Side-chain changes in a minibinder directed at Bacteriovorax CheD

The most distinctive residue of the site was a cysteine, the counterpart of the one that serves in catalysis in the CheD family. It lay in a surface loop of the target, the probable chemoreceptor glutamine deamidase CheD from Bacteriovorax. All structures and binding effects described here were computed, and none was measured.

Target sequence: MNENILCLNIGELIVTGDDVVISTTLGSCVSVCLYSSSKKTVGIIHYALPCFLENSEEGDDLRYGDRAIPILIEEMVKATKEPVTGLKAKIVGGANCFIRDSKGGLDDIGERNIEMAKKILKQFRIEIVGEHTGGDVGRKVLYYGLEGRLQVASLTKLE

Starting binder, 64 residues: MKKKKLKSKKLTKVEKEALKFAKEIVKKKGANSKLQYKVAKSQPKEDQPSFYVYFQNYILELQQ

Predicted complex (target, then binder):
């Protein structure tokens, strides 16, 4: 059991070179997990929706992947002094915890979150070295500082 | 070696509503995903995507 566990909630981002464990819970939300092996530095964002809403008055909103992921990348570059291409990424989350057979709308949010992560990481030429995405159950995630190791447990479905 | 945490500042109206409904549903021995969907669809249409995601996330957290 790790003594230094940091909780990561929706719309939160952590970048650290410390030997800590970052914990988060994901349903349809996605976390992008970045790692610099040369600097032993990790970064992670937990975002809820793929695209920033046009009517939002807040400029930088970490609840949206199209805003949060570039910010995470920028913060990792600032912390490590390395080019973006030296970073590795893992993607986790984006479940469809929904049993109903409706198409579009709410039941594809997880998939759209995953697609946004892949789109932006490819635009920045950051290699995606792992993913634990999709499915129909939520996830409990531990992301380990220093080594960038991702540990994922599936949560029990709601009946 | 630097730790930096950034966050969105406050719960919006939609997030607060999602938390309220999540607490009620977990109190009733948890809801199935069909009920979760029905509750989300009962919200104002413009709020439904955000409500659904926060609602689902809060339920998962509260059941741990």
């Amino acid at each position: 059991m790790n003594e230094n566990i940091l909780c990561l909630n929706i719309g939160e981002l952590i970048v650290t070179g410390d030997d800590v464990v970052i914990s988060t819970t994901l349903g349809s939300c996605v976390s992008v997990c970045l790692y610099s092996s040369s600097k032993k530095t990790v970064g992670i964002i937990h975002y809820a929706l793929p695209c920033f809403l046009e009517n939002s008055e807040e400029g930088d909103d970490l609840r949206y992947g199209d805003r949060a992921i570039p910010i995470l990348i920028e913060e990792m570059v600032k912390a490590t002094k390395e080019p973006v291409t030296g970073l590795k990424a893992k993607i986790v989350g984006g479940a469809n915890c929904f049993i109903r057979d409706s198409k579009g709308g709410l039941d594809d949010i997880g998939e759209r979150n995953i697609e946004m992560a892949k789109k932006i990481l490819k635009q920045f030429r950051i290699e995606i070295v792992g993913e634990h995405t999709g499915g129909d159950v939520g996830r409990k995630v531990l992301y380990y500082g220093l080594e960038g190791r991702l540990q994922v447990a599936s949560l029990t479905k709601l009946e | 070696m630097k730790k930096k945490k950034l966050k969105s500042k406050k719960l919006t109206k939609v997030e607060k509503e999602a938390l309220k409904f999540a607490k009620e549903i977990v109190k009733k021995k948890g809801a199935n995903s069909k009920l979760q969907y029905k509750v989300a669809k009962s919200q104002p249409k413009e709020d439904q995507p955000s409500f659904y995601v926060y609602f689902q996330n809060y339920i998962l957290e509260l059941q741990q």

In the starting model, the binder's lysine-rich strand paired with the target's backbone at L13 and V15, and E15 in its first helix formed a salt bridge with target R63. Its second helix lay against target F98 and L106, while its third ran past target T25, G27 and S28, beside the cysteine, C29. Each mutant was made from the best design so far and compared with it.

(1) Q36N ranked worse than the starting design. In the binder's second helix, Q36 had rested against target L158, whereas the shorter asparagine only grazed target I99. Binder S33 also lost its contact with target F98, and binder Q64 its hydrogen bond to target T25. Since the amide was retained, the loss of reach was the likely cause.

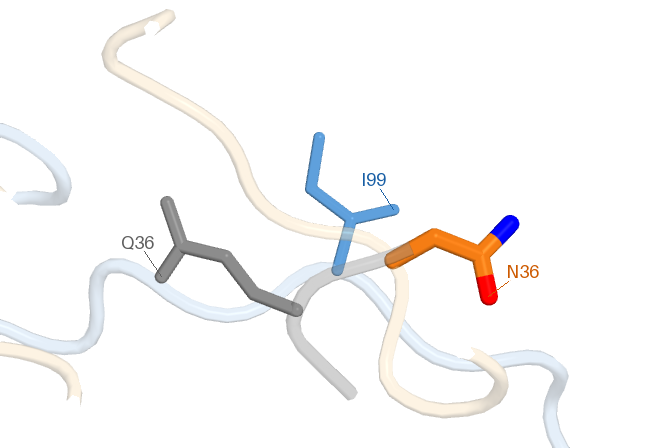
Q36N near target I99, with the old binder laid onto the new pose, the old side chain gray, the new one orange and target residues blue. Each close-up shows one of several predicted models, with close polar atoms joined by dashes; the text counts only contacts that most of the models share.

(2) E61M left predicted binding unchanged and was not kept. Glutamate and methionine both lay against target T25 from the third helix, suggesting that this contact did not depend on a negative charge.

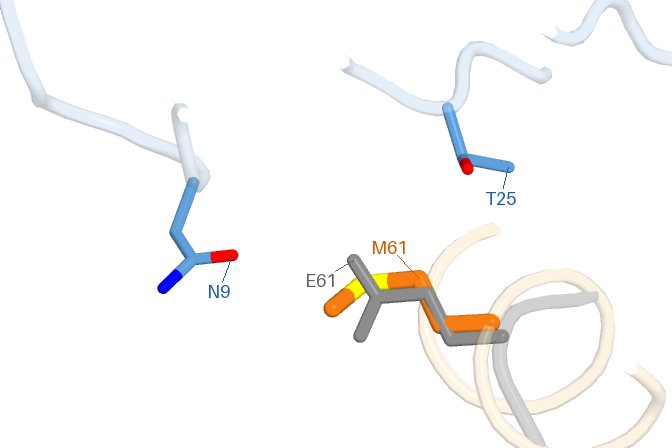
E61M with target N9 and T25.

(3) Q56W improved predicted binding and became the best design so far. From the third helix, glutamine had touched target G27 and C97 and hydrogen-bonded to S28. Tryptophan gave up those bonds but kept the packing and extended it to target A95, N96, V137 and G138. Its broad ring may have covered these loops well enough to repay the lost polar contacts.

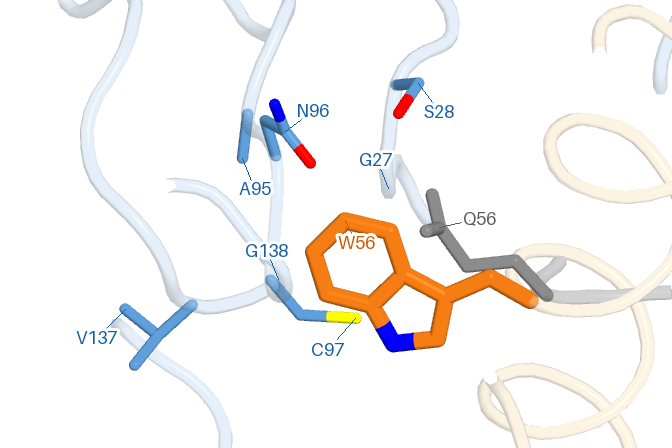
Q56W among target G27, S28, A95, N96, C97, V137 and G138.

(4) N32F with L60V gave a far poorer predicted binder. The loop residue N32 had barely reached target L158 and E159, and phenylalanine settled against L158. In the third helix, valine kept leucine's contacts with target T25 and L155, but binder W56 lost target G138 and binder Y37 lost target F98. Valine's low helix propensity may have contributed, although neither change was tested alone.

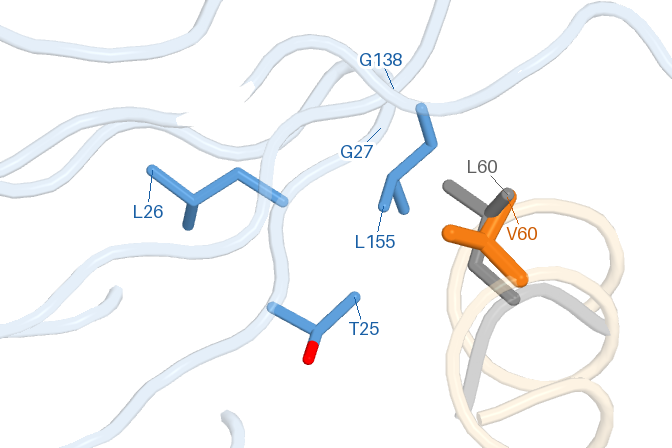
L60V with target T25, L26, G27, G138 and L155.

(5) Y52I ranked far worse. The tyrosine, in the third helix, had lain against target C97, F98 and L106, and with isoleucine the binder could not be placed reliably. A shorter, branched side chain probably could not replace the aromatic surface against this loop, despite being hydrophobic.

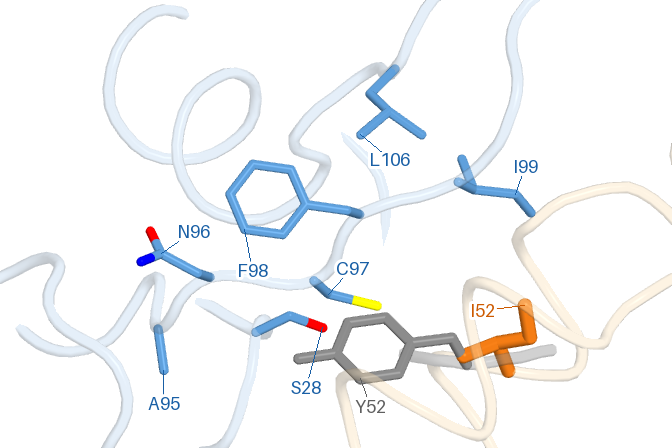
Y52I with target residues including S28, C97, F98 and L106.

(6) With E15D and Y52K together, predicted binding was greatly reduced. Aspartate preserved the salt bridge to target R63 but no longer packed against it. Lysine found no lasting partner where tyrosine had met target C97, F98 and L106. Given the preceding mutant, removal of the ring was the likelier cause, though E15D could not be excluded.

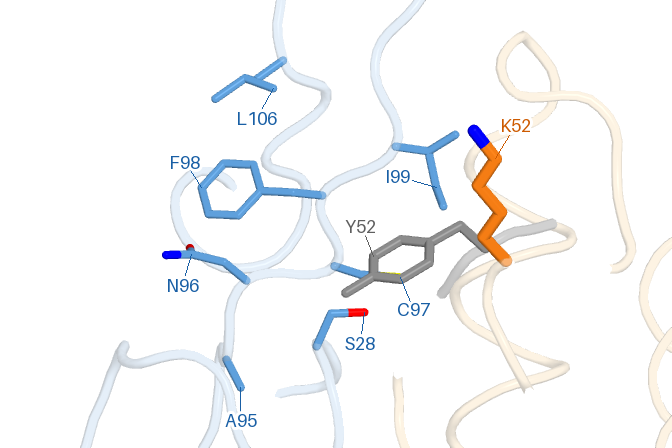
Y52K with target residues including N96, C97, F98 and L106.

(7) S8N ranked about level with the best design so far, and serine stayed. In the loop after the binder's strand, S8 had hydrogen-bonded to the backbone of target G11 and L62. Asparagine instead leaned on target R63, an exchange that appeared roughly even.

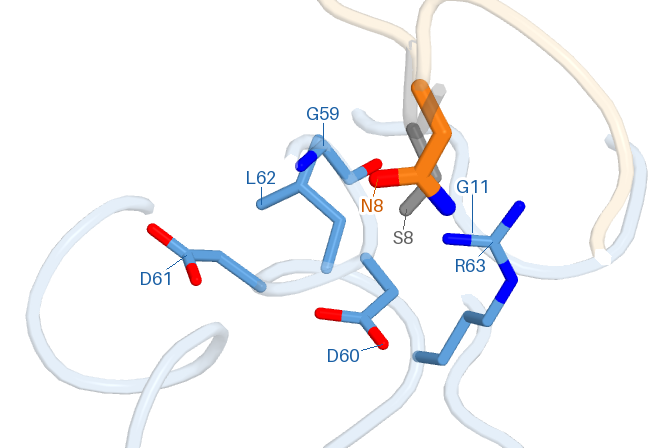
S8N with target residues including G11, D60, L62 and R63.

(8) The mutant carrying L6K and E15K was a much poorer predicted binder. Binder L6 had paired with the backbone of target L13 and packed against L13 and E75, while binder E15 had bridged to target R63. No dependable arrangement of the complex emerged afterwards. Loss of hydrophobic packing on the strand and a positive charge facing arginine were both plausible causes, and they could not be separated.

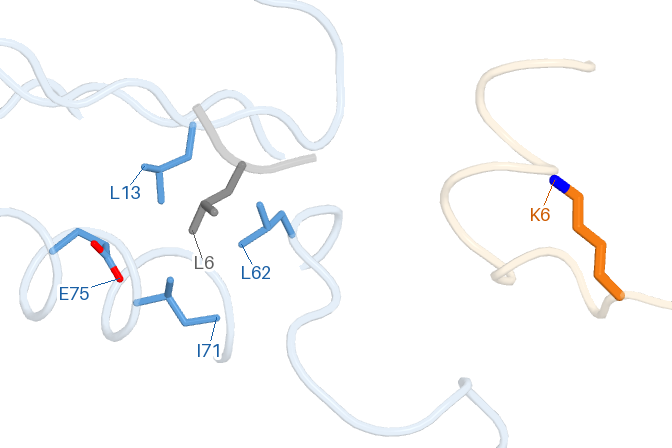
L6K, with the mutant laid onto the earlier design's pose, beside target L13, L62, I71 and E75.

(9) Q63L sharply reduced predicted binding. Near the end of the third helix, glutamine had touched target L158, but leucine held no consistent contact. Binder Y37 also parted from target F98, and binder E61 from target T25. These modest losses did not readily explain so large an effect.

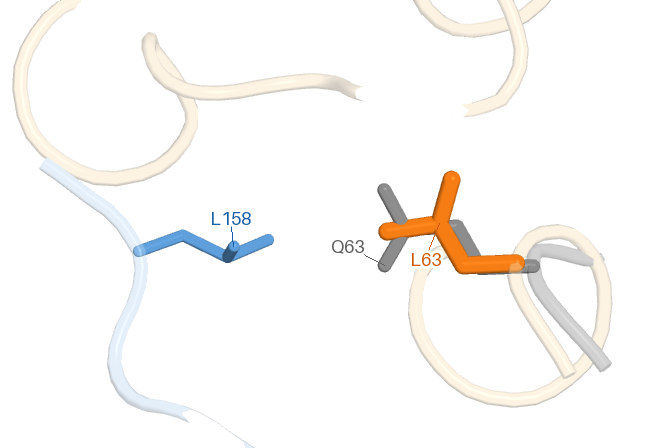
Q63L with target L158.

(10) K10Q made no appreciable difference to the ranking and was set aside. This loop residue hydrogen-bonded to target R63 through its own backbone both before and after, which probably explained why the side chain mattered little.

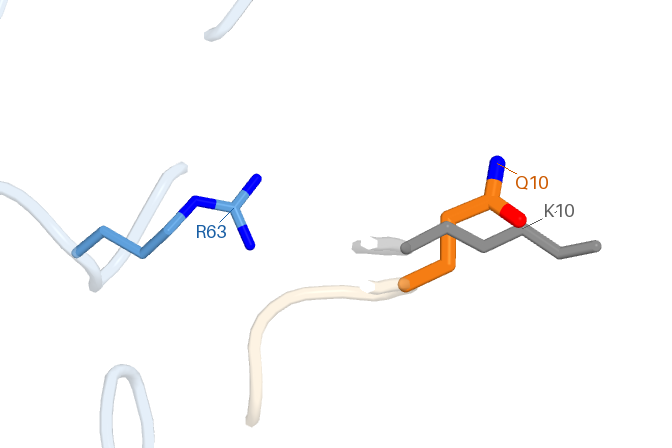
K10Q with target R63.

(11) K3P combined with the reversion W56Q ranked about the same, so K3 and W56 were retained. Near the binder's amino terminus, proline kept lysine's contacts with target L6 and T16 and added D18. Glutamine recovered its hydrogen bonds to target S28 while giving up A95, N96, V137 and G138. Because tryptophan had earlier outranked glutamine, proline may have offset a loss, but it was never tried alone.

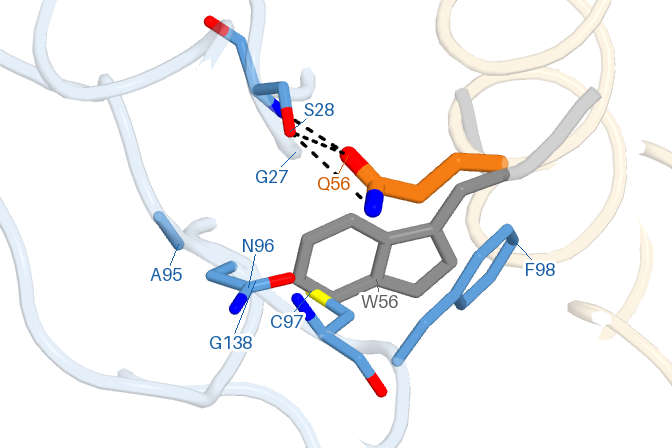
W56Q among target G27, S28, A95, N96, C97, F98 and G138.

(12) E15D with L60M ranked worse. This time aspartate kept both the packing and the salt bridge with target R63. Methionine retained target T25 and L155 and also reached L26, G27 and G138, while binder Y37 shifted from target F98 to I99. The wider reach did not yield a better design, and the contacts did not show which change was responsible.

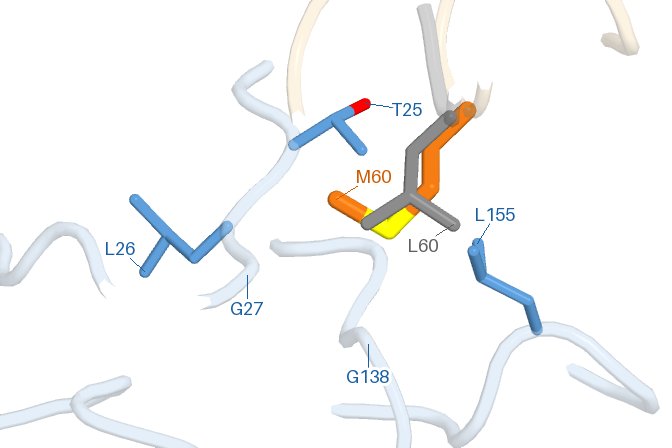
L60M with target T25, L26, G27, G138 and L155.

(13) Predicted binding was reduced by K2R with L60S. At the binder's amino terminus, arginine made the same backbone hydrogen bonds to target T16 and G17 as lysine had. Serine only brushed target T25 and L155, where leucine had packed, and binder W56 lost target G138. The missing hydrophobic bulk at position 60 seemed the more probable cause, although it was not isolated.

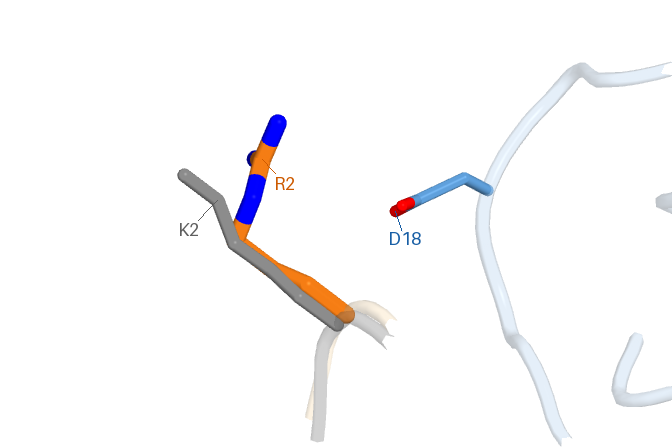
K2R with target D18.

(14) Y54A gave a better predicted binder and was carried forward alongside W56. The tyrosine had pressed against target I10, A48 and L49 from the third helix, whereas alanine scarcely met I10. Elsewhere, binder Q48 and P49 gained contact with target L106, binder T12 reached target E58, and binder K4 no longer sat near the like charge of target K78. Replacing a bulky ring with a small, helix-favoring residue may have let the binder settle more comfortably.

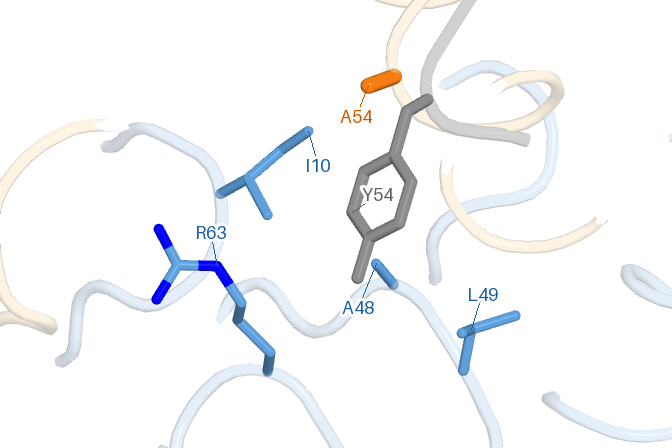
Y54A with target I10, A48, L49 and R63.

(15) K7N left predicted binding essentially where it was and was not adopted. Both side chains lay against target E12 from the binder's strand. The lysine had formed no salt bridge there, so its charge was probably dispensable.

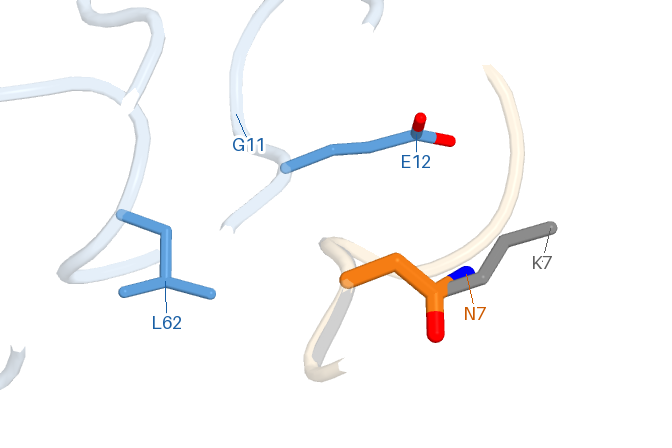
K7N with target G11, E12 and L62.

(16) K9R ranked neither better nor worse, and lysine remained. The backbone of this loop residue had hydrogen-bonded to target D60, while arginine made no persistent contact. That bond apparently contributed little.

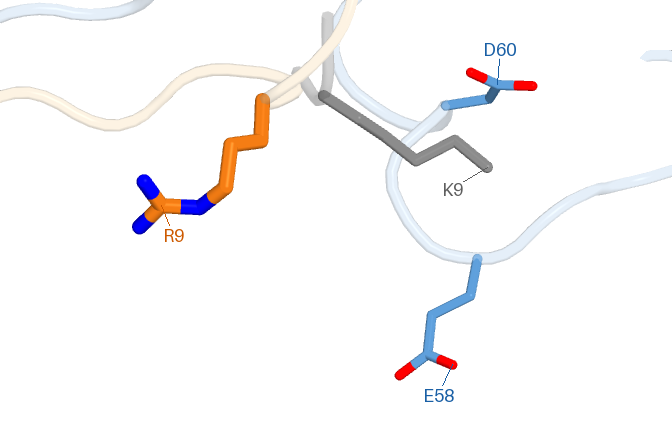
K9R with target E58 and D60.

(17) After K5R, predicted binding was unchanged, and the best design so far stood. Like lysine, arginine reached from the strand to hydrogen-bond with the backbone of target C7, touch I14 and form a salt bridge with E12. Either long, positive side chain seemed able to fill this role.

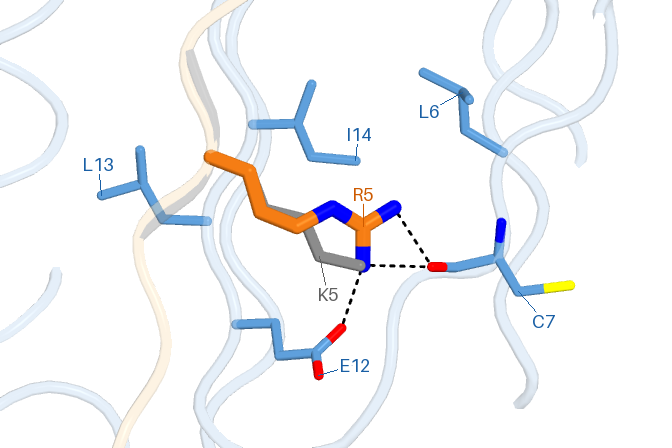
K5R with target L6, C7, E12, L13 and I14.

(18) Q36I together with W56Y ranked better, and both changes were kept. Q36 had by then no stable partner, whereas isoleucine packed against target C97. Tryptophan had covered target G27, S28, A95, N96 and V137; tyrosine kept G27 and met C97 and L158 instead. Binder Y52 also gained a hydrogen bond to target S28, although binder L60 lost target T25. Closer packing around C97 may have underlain the gain, but neither change could be credited alone.

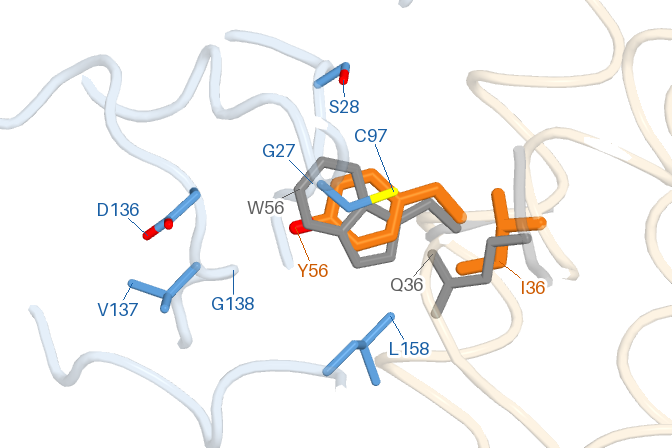
W56Y and Q36I with target G27, S28, C97, D136, V137, G138 and L158.

The best design overall carried Q36I, Y54A and Q56Y relative to the start. It ranked far better than the starting design, and its interface was predicted with confidence.

Final binder: MKKKKLKSKKLTKVEKEALKFAKEIVKKKGANSKLIYKVAKSQPKEDQPSFYVAFYNYILELQQ

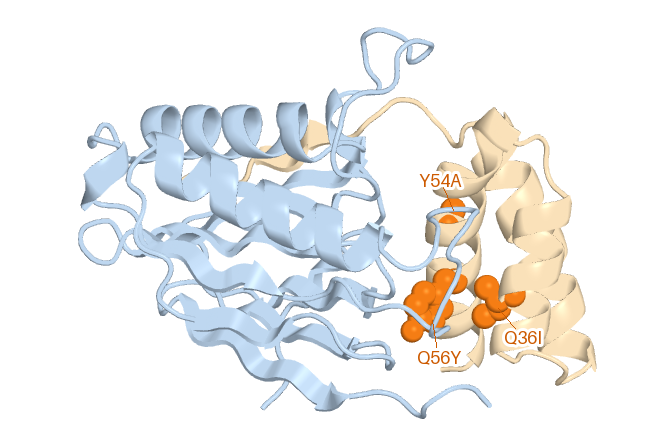
The whole final complex, with the target pale blue, the binder pale orange and the side chains that differ from the start as orange spheres.

Taken together, the predictions favored a binder that paired a strand with the target and laid a helix across the loops around its C29. On that helix, the clearest preference was for tyrosine at position 52, which finally met target S28, C97, F98, L106 and I109. An aromatic residue at 56, against target G27, featured in every improved design, although glutamine ranked equally when accompanied by K3P. Alanine was preferred to tyrosine at 54, and isoleucine at 36, in the second helix, suited target C97 in combination with Y56. Leucine remained the safest choice at 60, beside target L155, with the caveat that every replacement came with a second change.

Along the strand and first helix, the favored designs kept a long positive side chain at 5 for target E12, leucine at 6 against target L13, and glutamate at 15 opposite target R63. Binder K4 also bridged to target E75, but was never varied. Binder positions 7 to 10 and 61 tolerated the changes tried, without benefit. The predictions argued against removing the ring at 52, shortening 36 to asparagine, putting leucine at 63, or introducing lysines at 6 and 15 together.